Student: The target is an acyltransferase from uncultured Phocaeicola sp., and the sequence may be one domain of it.
Target sequence: MKKKLGHCGIDCNILPPWSIGVPQNIYLEDYTLVQPHSNFVIAGGRVFIKKWTSLSFNCTIVTGNHKPTVGLNQRIIERLHINDIEKDVVIGEDCWVGANVTILSGTMLGRGSVVGACSLLNKSSPPMLF
Starting binder, a 66-residue minibinder: GVRVIVNPGGALDVYDEDIYPNPDQPSATIDNPLLEIRSMSDEEIKDYVRDMLDYDDDTPIEVERQ

This is the structural model for those sequences.
């Protein structure tokens, strides 16, 4: 799998088992670790995981986003395009992402972030300065 | 041995005890929404899986469709 990634830096690791459809859109920088049971739900969007960042077990990263129709009285039509919007996900340097975290399309996680287990990330955060 | 399950939605579940020694869970799942996996032949699926997981060209693979 590492040979099929868009980038795999020095000592980058993505540990099995995993679910990946489009590995060429995943960019792992140097000294990154993705723990087992990761799920990359991607099509046209890209995932960048910067240096020294670690994702714990069971993390899900989604680049696709369905833009819902206006009005709650409308049903999902079987012919709707589910992944209408693809946005990149960027996980900054030296982040620690806890187990069972889900990261939604367009999220930009700032350098030095620590994310608690079972979090849902749908907003970007600034770098942590230490 | 390597065994591949073709799910109804086109996801490929790969079972390989050398990657992940749990027979009840796939070792890897290849779920590419940009490909028409269910229209591919068994031999095309085997070649695709060999390429994606860096198997040798002659690696024995069994394909089962659901």
């Amino acid at each position: 799998m590492k040979k099929k990634l868009g980038h795999c830096g020095i000592d980058c690791n993505i540990l099995p088992p995993w679910s990946i459809g489009v590995p060429q859109n995943i960019y792992l920088e140097d000294y990154t670790l993705v723990q087992p049971h990761s799920n990359f739900v991607i099509a046209g969007g890209r995932v960048f995981i910067k240096k020294w960042t670690s994702l714990s077990f069971n993390c899900t990263i989604v680049t696709g986003n369905h833009k819902p129709t206006v009005g709650l009285n409308q049903r999902i039509i079987e012919r709707l395009h589910i992944n209408d919007i693809e946005k990149d996900v960027v996980i900054g340097e030296d982040c620690w992402v806890g187990a069972n975290v889900t990261i939604l399309s367009g999220t930009m996680l700032g350098r030095g972030s620590v994310v608690g287990a079972c979090s849902l990330l749908n907003k970007s955060s600034p770098p942590m300065l230490f | 041995g390597v065994r591949v399950i073709v799910n109804p939605g086109g996801a490929l579940d790969v079972y390989d005890e050398d990657i992940y020694p749990n027979p009840d869970q796939p070792s890897a799942t290849i779920d590419n929404p940009l490909l028409e996996i269910r229209s591919m032949s068994d031999e095309e699926i085997k070649d695709y899986v060999r390429d994606m997981l860096d198997y040798d060209d002659d690696t024995p693979i069994e394909v089962e469709r659901q």
Every structure and every outcome discussed here is a computer model's prediction, and none has been tested at the bench. The first round puts Q25L/P26N/D31Q/L53G into the starting design, which is the baseline for now. Is that variant worse at binding than the baseline?

Tutor: Yes, far worse, by prediction. In the baseline, the binder's Asp31, in a loop, makes a backbone hydrogen bond with the target's Ile20, and Leu53, on the helix, rests against the target's Trp18. Gln25 and Pro26 are loop residues that only graze His37 and Pro17. The model can't place the variant with confidence, so there are no new contacts to read. Trimming Leu53 to glycine removes a greasy side chain from beside Trp18, which may contribute, but four substitutions came together and none can be singled out. The starting design remains the baseline.

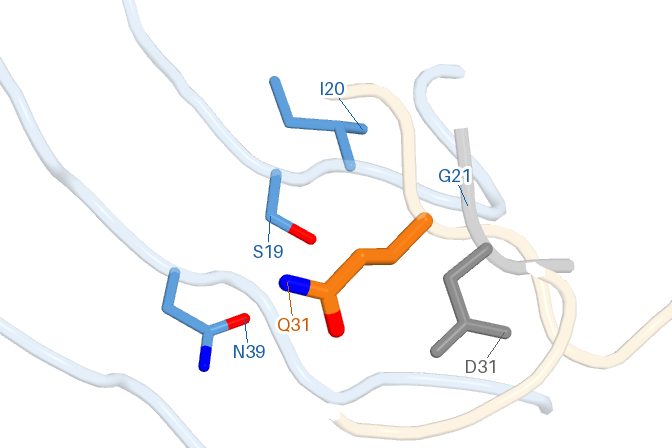
D31Q, with the variant laid onto the earlier design's pose: old side chain gray, new one orange, and the target's Ser19, Ile20, Gly21 and Asn39 blue. These views use one predicted model apiece and draw its polar contacts as dashes; the description keeps to bonds found in a majority of the models.

Student: Next comes P33Y on its own, in a loop of the binder. Is it something I'd regret ordering, binding-wise?

Tutor: Not really; predicted binding is about the same. Pro33 sits against the target's Ala43. Tyr33 reaches further, touching Val41, Ile42 and Ala43, with side-chain hydrogen bonds to Glu86 and to the backbone of Gly64. Meanwhile, the binder's Asn32 loses its hydrogen bond to the backbone of Gly21. That loss may offset the gains, though this is only an inference. The baseline doesn't change.

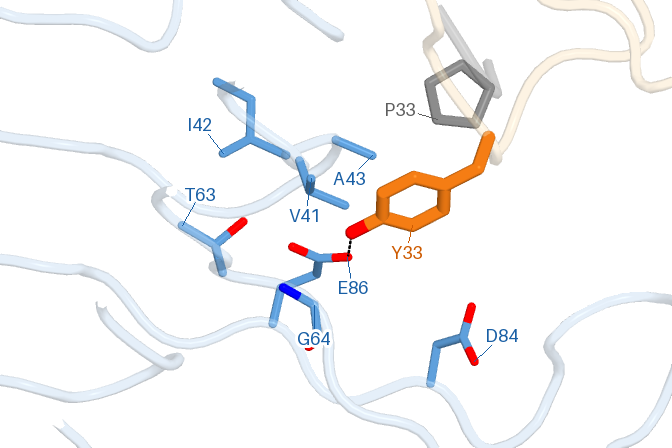
P33Y, with the target's Val41, Ile42, Ala43, Thr63, Gly64, Asp84 and Glu86.

Student: Then A28G, in the binder's third strand. Can it be regarded as beneficial for engagement of the target?

Tutor: No, it's predicted to be inconsequential. Ala28 lies against the target's Trp18, and Gly28, with no side chain to offer, only brushes it. Elsewhere, Gln25 now touches Pro17, Met52 touches Lys4 and Leu53 touches Met1, while Asn32 again loses its hydrogen bond to Gly21. The small loss at Trp18 is probably balanced by these shifts. The baseline is still the starting design.

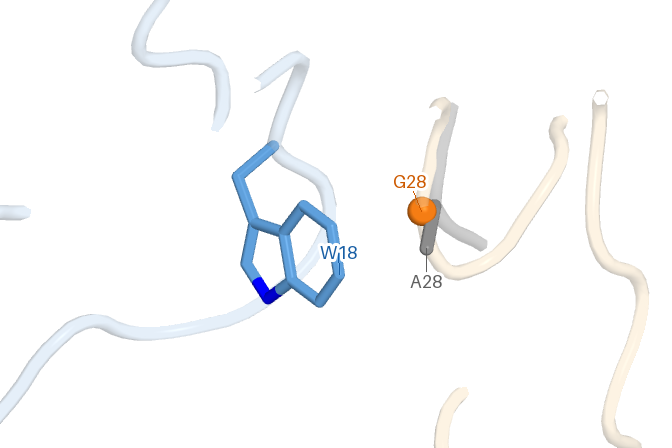
A28G, with the target's Trp18.

Student: The following round combines I19N/A28G/P33Y/L53M on that same baseline. If we introduced all four, should we expect the binder to improve?

Tutor: Yes, a large improvement is predicted, so this variant becomes the baseline and all four substitutions are carried forward. Ile19, in a loop, had rested on the target's Pro16; Asn19 has no steady contact. Gly28 just grazes Trp18, Tyr33 lies against Val22 and Ala43, and Met53 keeps Leu53's place on Trp18. Nearby, the binder's Ser27 gains a backbone hydrogen bond with Trp18, Ile30 now packs there too, and Tyr20 moves from Pro17 to Pro16.

A28G and P33Y each did little alone, so neither explains the gain by itself. I19N and L53M haven't been tried singly, and the credit can't be divided.

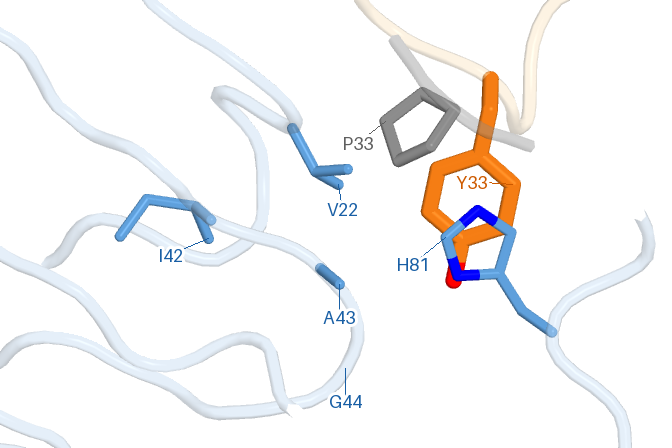
P33Y within the four-substitution variant, with the target's Val22, Ile42, Ala43, Gly44 and His81.

Student: On the new baseline, D56P changes a loop residue near the helix. Is the variant a stronger binder?

Tutor: No, it's expected to bind about as well. Neither Asp56 nor Pro56 has a steady contact with the target, so there is little at the interface for the substitution to alter. The baseline stays put.

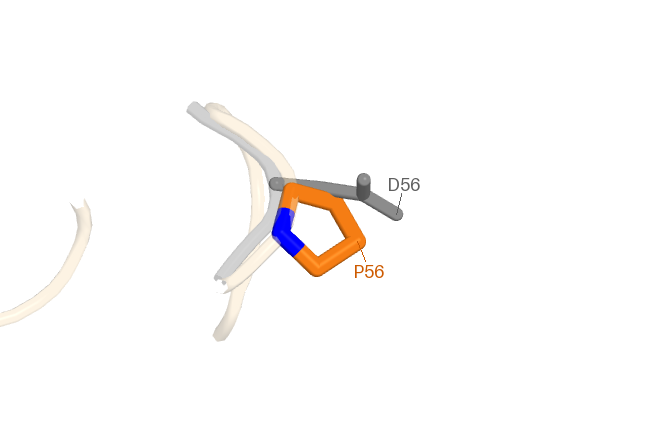
D56P, with no target residue close enough to be drawn.

Student: Now Q25L alone. How does binding shift, if at all?

Tutor: It shifts downward in the prediction. In this baseline, the loop residue Gln25 makes a hydrogen bond to the target's His37. Leu25 has no steady contact. The likely reason is polarity: leucine's side chain cannot hydrogen-bond, so the link to His37 goes. Gln25 stays in the baseline.

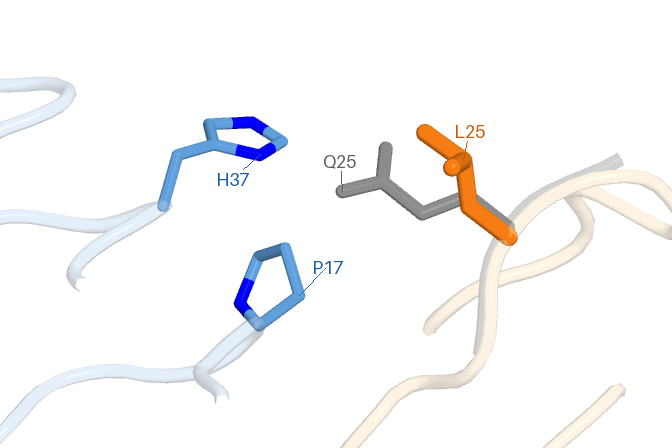
Q25L, with the target's Pro17 and His37.

Student: The next round is S27N/Y48R/M52I/D54E, one substitution in the strand, two on the helix and one in the loop after it. Is this variant worse at binding than the baseline?

Tutor: Yes, far worse, according to the model, which gives no trustworthy placement for it. Before the change, Ser27 shares a backbone hydrogen bond with Trp18, Tyr48 lies on Lys4, and Met52 touches Lys4, Trp18, Ile20 and Pro23. Asp54 contacts Met1 and hydrogen-bonds to its backbone. Arg48 would bring a positive charge towards the positively charged Lys4, a plausible problem, but the round can't isolate it. The baseline is kept.

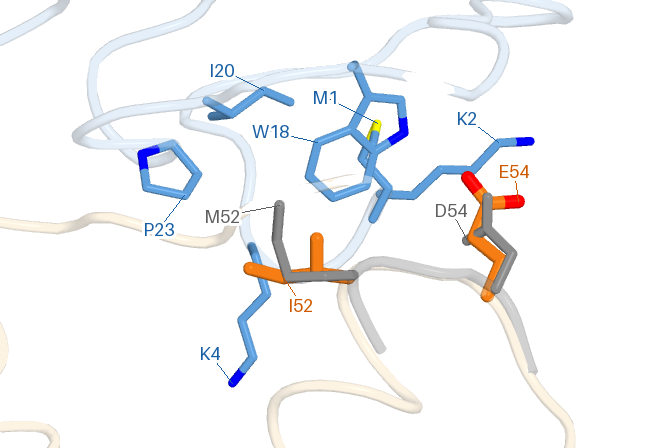
M52I and D54E, with the variant laid onto the earlier design's pose, and the target's Met1, Lys2, Lys4, Trp18, Ile20 and Pro23.

Student: What about D54I by itself? Would I regret ordering it, binding-wise?

Tutor: Probably; binding is predicted to get worse. Asp54's side chain hydrogen-bonds to the backbone of the target's Met1. Ile54 has only slight contact with Met1 and Asn13, although the binder's Asp51 picks up a contact with Lys3. Isoleucine's side chain has no polar group to replace the lost hydrogen bond, which likely matters here. Asp54 remains.

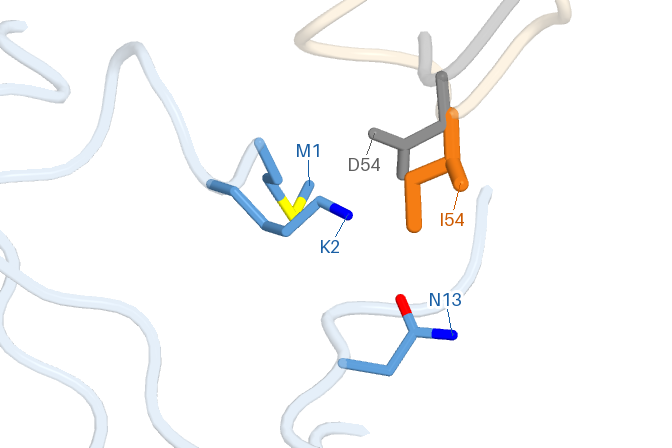
D54I, with the target's Met1, Lys2 and Asn13.

Student: Then Q25T/D31W/D51Y/M52V, two loop and two helix substitutions. Can this set be regarded as beneficial for engagement?

Tutor: No, it's predicted to be strongly detrimental, and the model has no confidence in where the binder sits. The baseline has Gln25 bonded to His37, Asp31 paired through its backbone with Ile20, and Met52 spread over Lys4, Trp18, Ile20 and Pro23. Asp51 forms a salt bridge with Lys4 and a backbone hydrogen bond with Met1. Tyr51 lacks the negative charge for that salt bridge, which may hurt, but the four effects can't be separated. The baseline is unchanged.

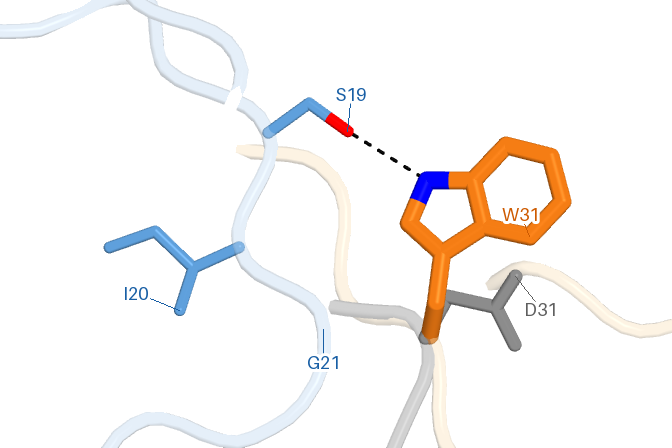
D31W, with the target's Ser19, Ile20 and Gly21.

Student: S27T is next, a single substitution in the strand. If we introduced it, should we expect the binder to improve?

Tutor: Yes, a plain improvement is predicted, and S27T joins the baseline. Ser27 has a backbone hydrogen bond with Trp18. Thr27 keeps it and also packs on Pro16. Threonine's extra methyl group probably supplies that added nonpolar contact.

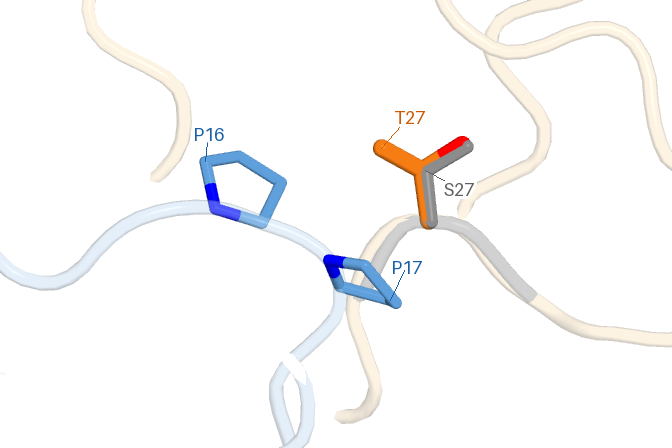
S27T, with the target's Pro16 and Pro17.

Student: On that updated baseline, the round is P26L/I30K/D31Q/L34E. Is the variant a stronger binder?

Tutor: No, it's predicted to be a far weaker one, with no reliable pose. Ile30, in the strand, packs on Trp18, and Asp31 has its backbone hydrogen bond with Ile20. Pro26 and Leu34 are loop residues with light contact, to Pro17 and to Val22 and Gln24 respectively. Lys30 would put a charge where a greasy side chain meets Trp18, a possible cause that this combination can't confirm. None of the four is kept.

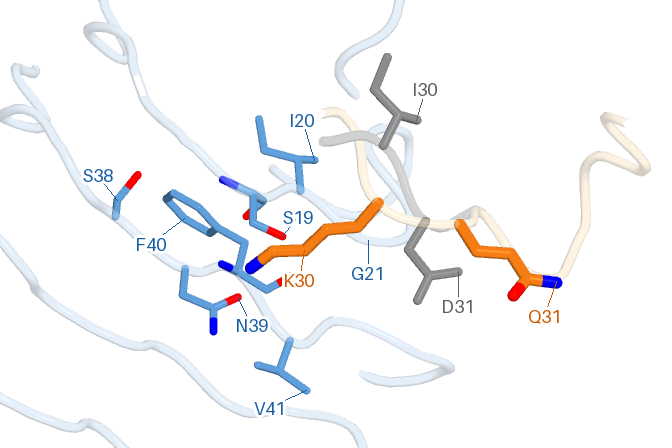
I30K and D31Q, with the variant laid onto the earlier design's pose, and the target's Ser19, Ile20, Gly21, Ser38, Asn39, Phe40 and Val41.

Student: Now G28I, back at the strand position facing Trp18. How does binding shift, if at all?

Tutor: It shifts sharply downward in the prediction, and the pose is no longer confident. Gly28 only skims Trp18. Alanine sat there in the starting design, and swapping it for glycine made little difference, so a small residue seems acceptable either way. Isoleucine is much bulkier and may crowd the strand against the target. Gly28 stays.

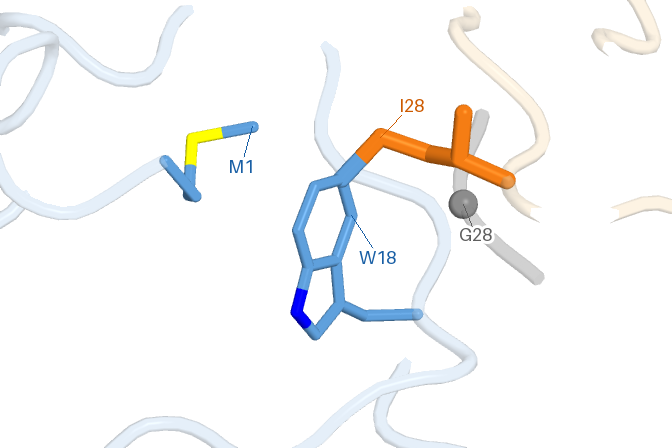
G28I, with the target's Met1 and Trp18.

Student: N32S is another single substitution, in the loop after the strand. Is it worse at binding than the baseline?

Tutor: Yes, far worse, by prediction. Asn32 packs on Val22 and Pro23 and hydrogen-bonds to Gln24. Ser32 makes only light contact with Gly21, Val22 and Pro23. Serine's shorter side chain probably can't keep the link to Gln24, though that loss alone seems small for so large a drop. The baseline keeps Asn32.

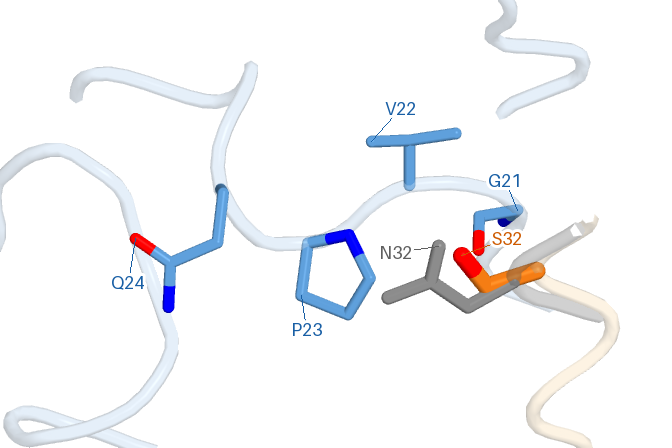
N32S, with the target's Gly21, Val22, Pro23 and Gln24.

Student: Next is Y20V/P26V/T27I/Y48E. Is this one I'd regret ordering, binding-wise?

Tutor: Probably; binding is predicted to get far worse, and the model can't settle on a pose. Tyr20, in a loop, and Thr27 both pack on Pro16, and Thr27 also has its backbone hydrogen bond with Trp18. Pro26 grazes Pro17, and Tyr48 lies on Lys4. Y20V takes away an aromatic ring beside Pro16, which may cost something, but nothing here isolates it. The baseline holds.

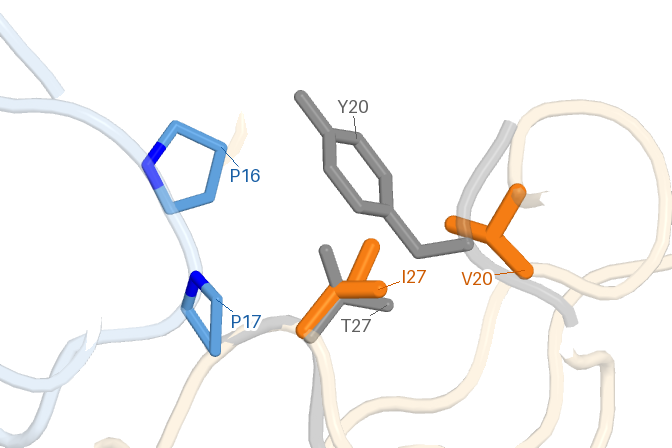
T27I and Y20V, with the target's Pro16 and Pro17.

Student: Y48W, alone on the helix: can it be regarded as beneficial for engagement of the target?

Tutor: No, it's predicted to be inconsequential. Tyr48 packs on Lys4; Trp48 does too, and adds Pro23 and Gln24. Around it, Asp47 gains a salt bridge with Lys4, but Asp51 loses its salt bridges with Lys3 and Lys4, and Asn32 lets go of Val22. Gains and losses may roughly cancel. Tyr48 stays in the baseline.

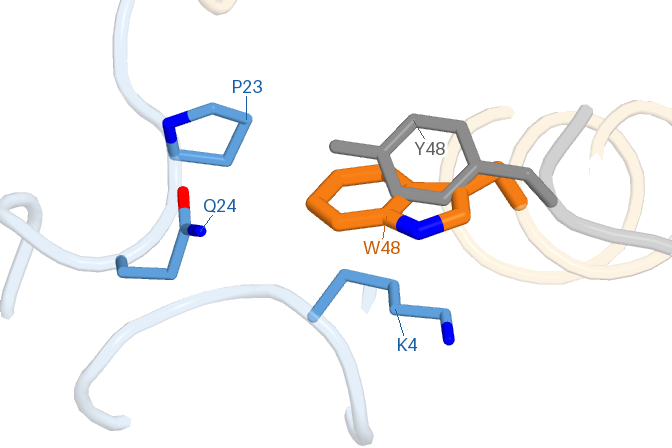
Y48W, with the target's Lys4, Pro23 and Gln24.

Student: Then P26D/D31S/N32L/D51A. If we introduced these, should we expect the binder to improve?

Tutor: No, expect a steep decline, with no dependable pose in the model. Asp51 forms salt bridges with Lys3 and Lys4 in this baseline, and Asn32 hydrogen-bonds to Gln24. Ala51 has no charge and Leu32 no polar group, so both links would be lost, a likely but unproven part of the decline. Pro26 and Asp31 changed as well, so the blame is shared. The baseline is retained.

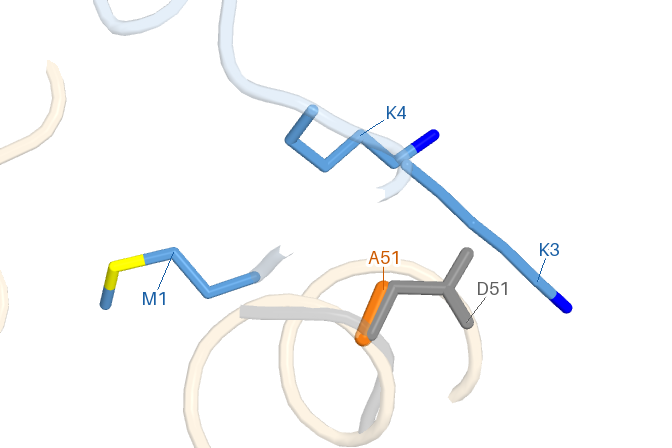
D51A, with the variant laid onto the earlier design's pose, and the target's Met1, Lys3 and Lys4.

Student: And D31S/L34E/Y48E/D51L? Is this variant a stronger binder?

Tutor: No, it's predicted to be weaker. This time the contacts can be read. Ser31 keeps the backbone hydrogen bond with Ile20 and adds a side-chain one to the same residue's backbone. Glu34 hydrogen-bonds to Gln24, and Glu48 forms a salt bridge with Lys4. Leu51 still touches Lys4 but has no charge to pair with either lysine, and Thr27 loses Pro16. Those losses may outweigh the new polar links, though the round can't prove it. The baseline doesn't move.

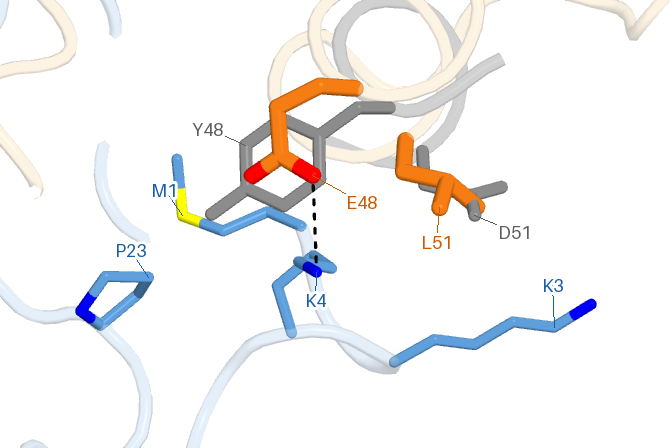
D51L and Y48E, with the target's Met1, Lys3, Lys4 and Pro23.

Student: Which design is the overall best, then?

Tutor: The baseline that took in I19N/A28G/P33Y/L53M and then S27T. It's predicted to bind far better than the starting design, and its modelled interface is confident.
Final design: GVRVIVNPGGALDVYDEDNYPNPDQPTGTIDNYLLEIRSMSDEEIKDYVRDMMDYDDDTPIEVERQ

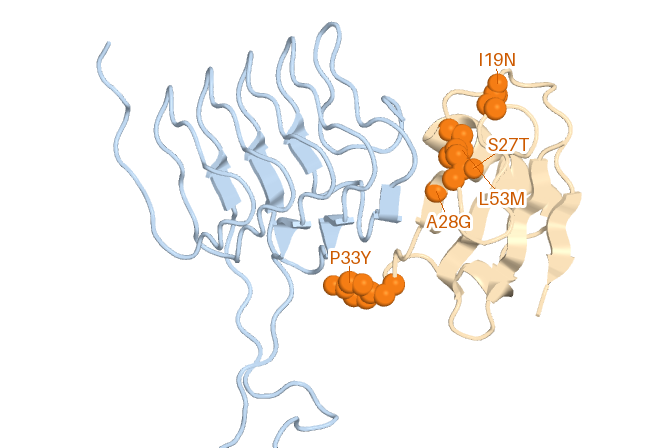
The whole final complex, with the target pale blue, the binder pale orange, and the side chains that differ from the start shown as orange spheres.

Student: So what does this target want from a binder?

Tutor: The predictions favor a strand that pairs through its backbone with the target's Trp18 and Ile20, using small or modest side chains. At 28, glycine or alanine serves and isoleucine does not. At 27, threonine is preferred to serine.

The flanking loops need polar side chains at two places: Gln25 for His37 and Asn32 for Gln24. Leucine at 25 and serine at 32 each lowered predicted binding on their own. Position 33 accepts proline or tyrosine.

On the helix side, the target's Lys3 and Lys4 suit a negative charge at 51, and Asp54 suits Met1's backbone. Replacing Asp54 with isoleucine hurt by itself. Every round that replaced Asp51 declined, but always alongside other substitutions. Met52 and Met53 offer flexible, greasy contact around Trp18, and an aromatic residue at 48, tyrosine or tryptophan, works over Lys4.

What to avoid is bulk at 28 and the loss of polar groups at 25, 32 and 54. Be wary, too, of changing 26, 31 or 52, or of placing a charge at 30: those rounds all declined, though none tested such a change alone.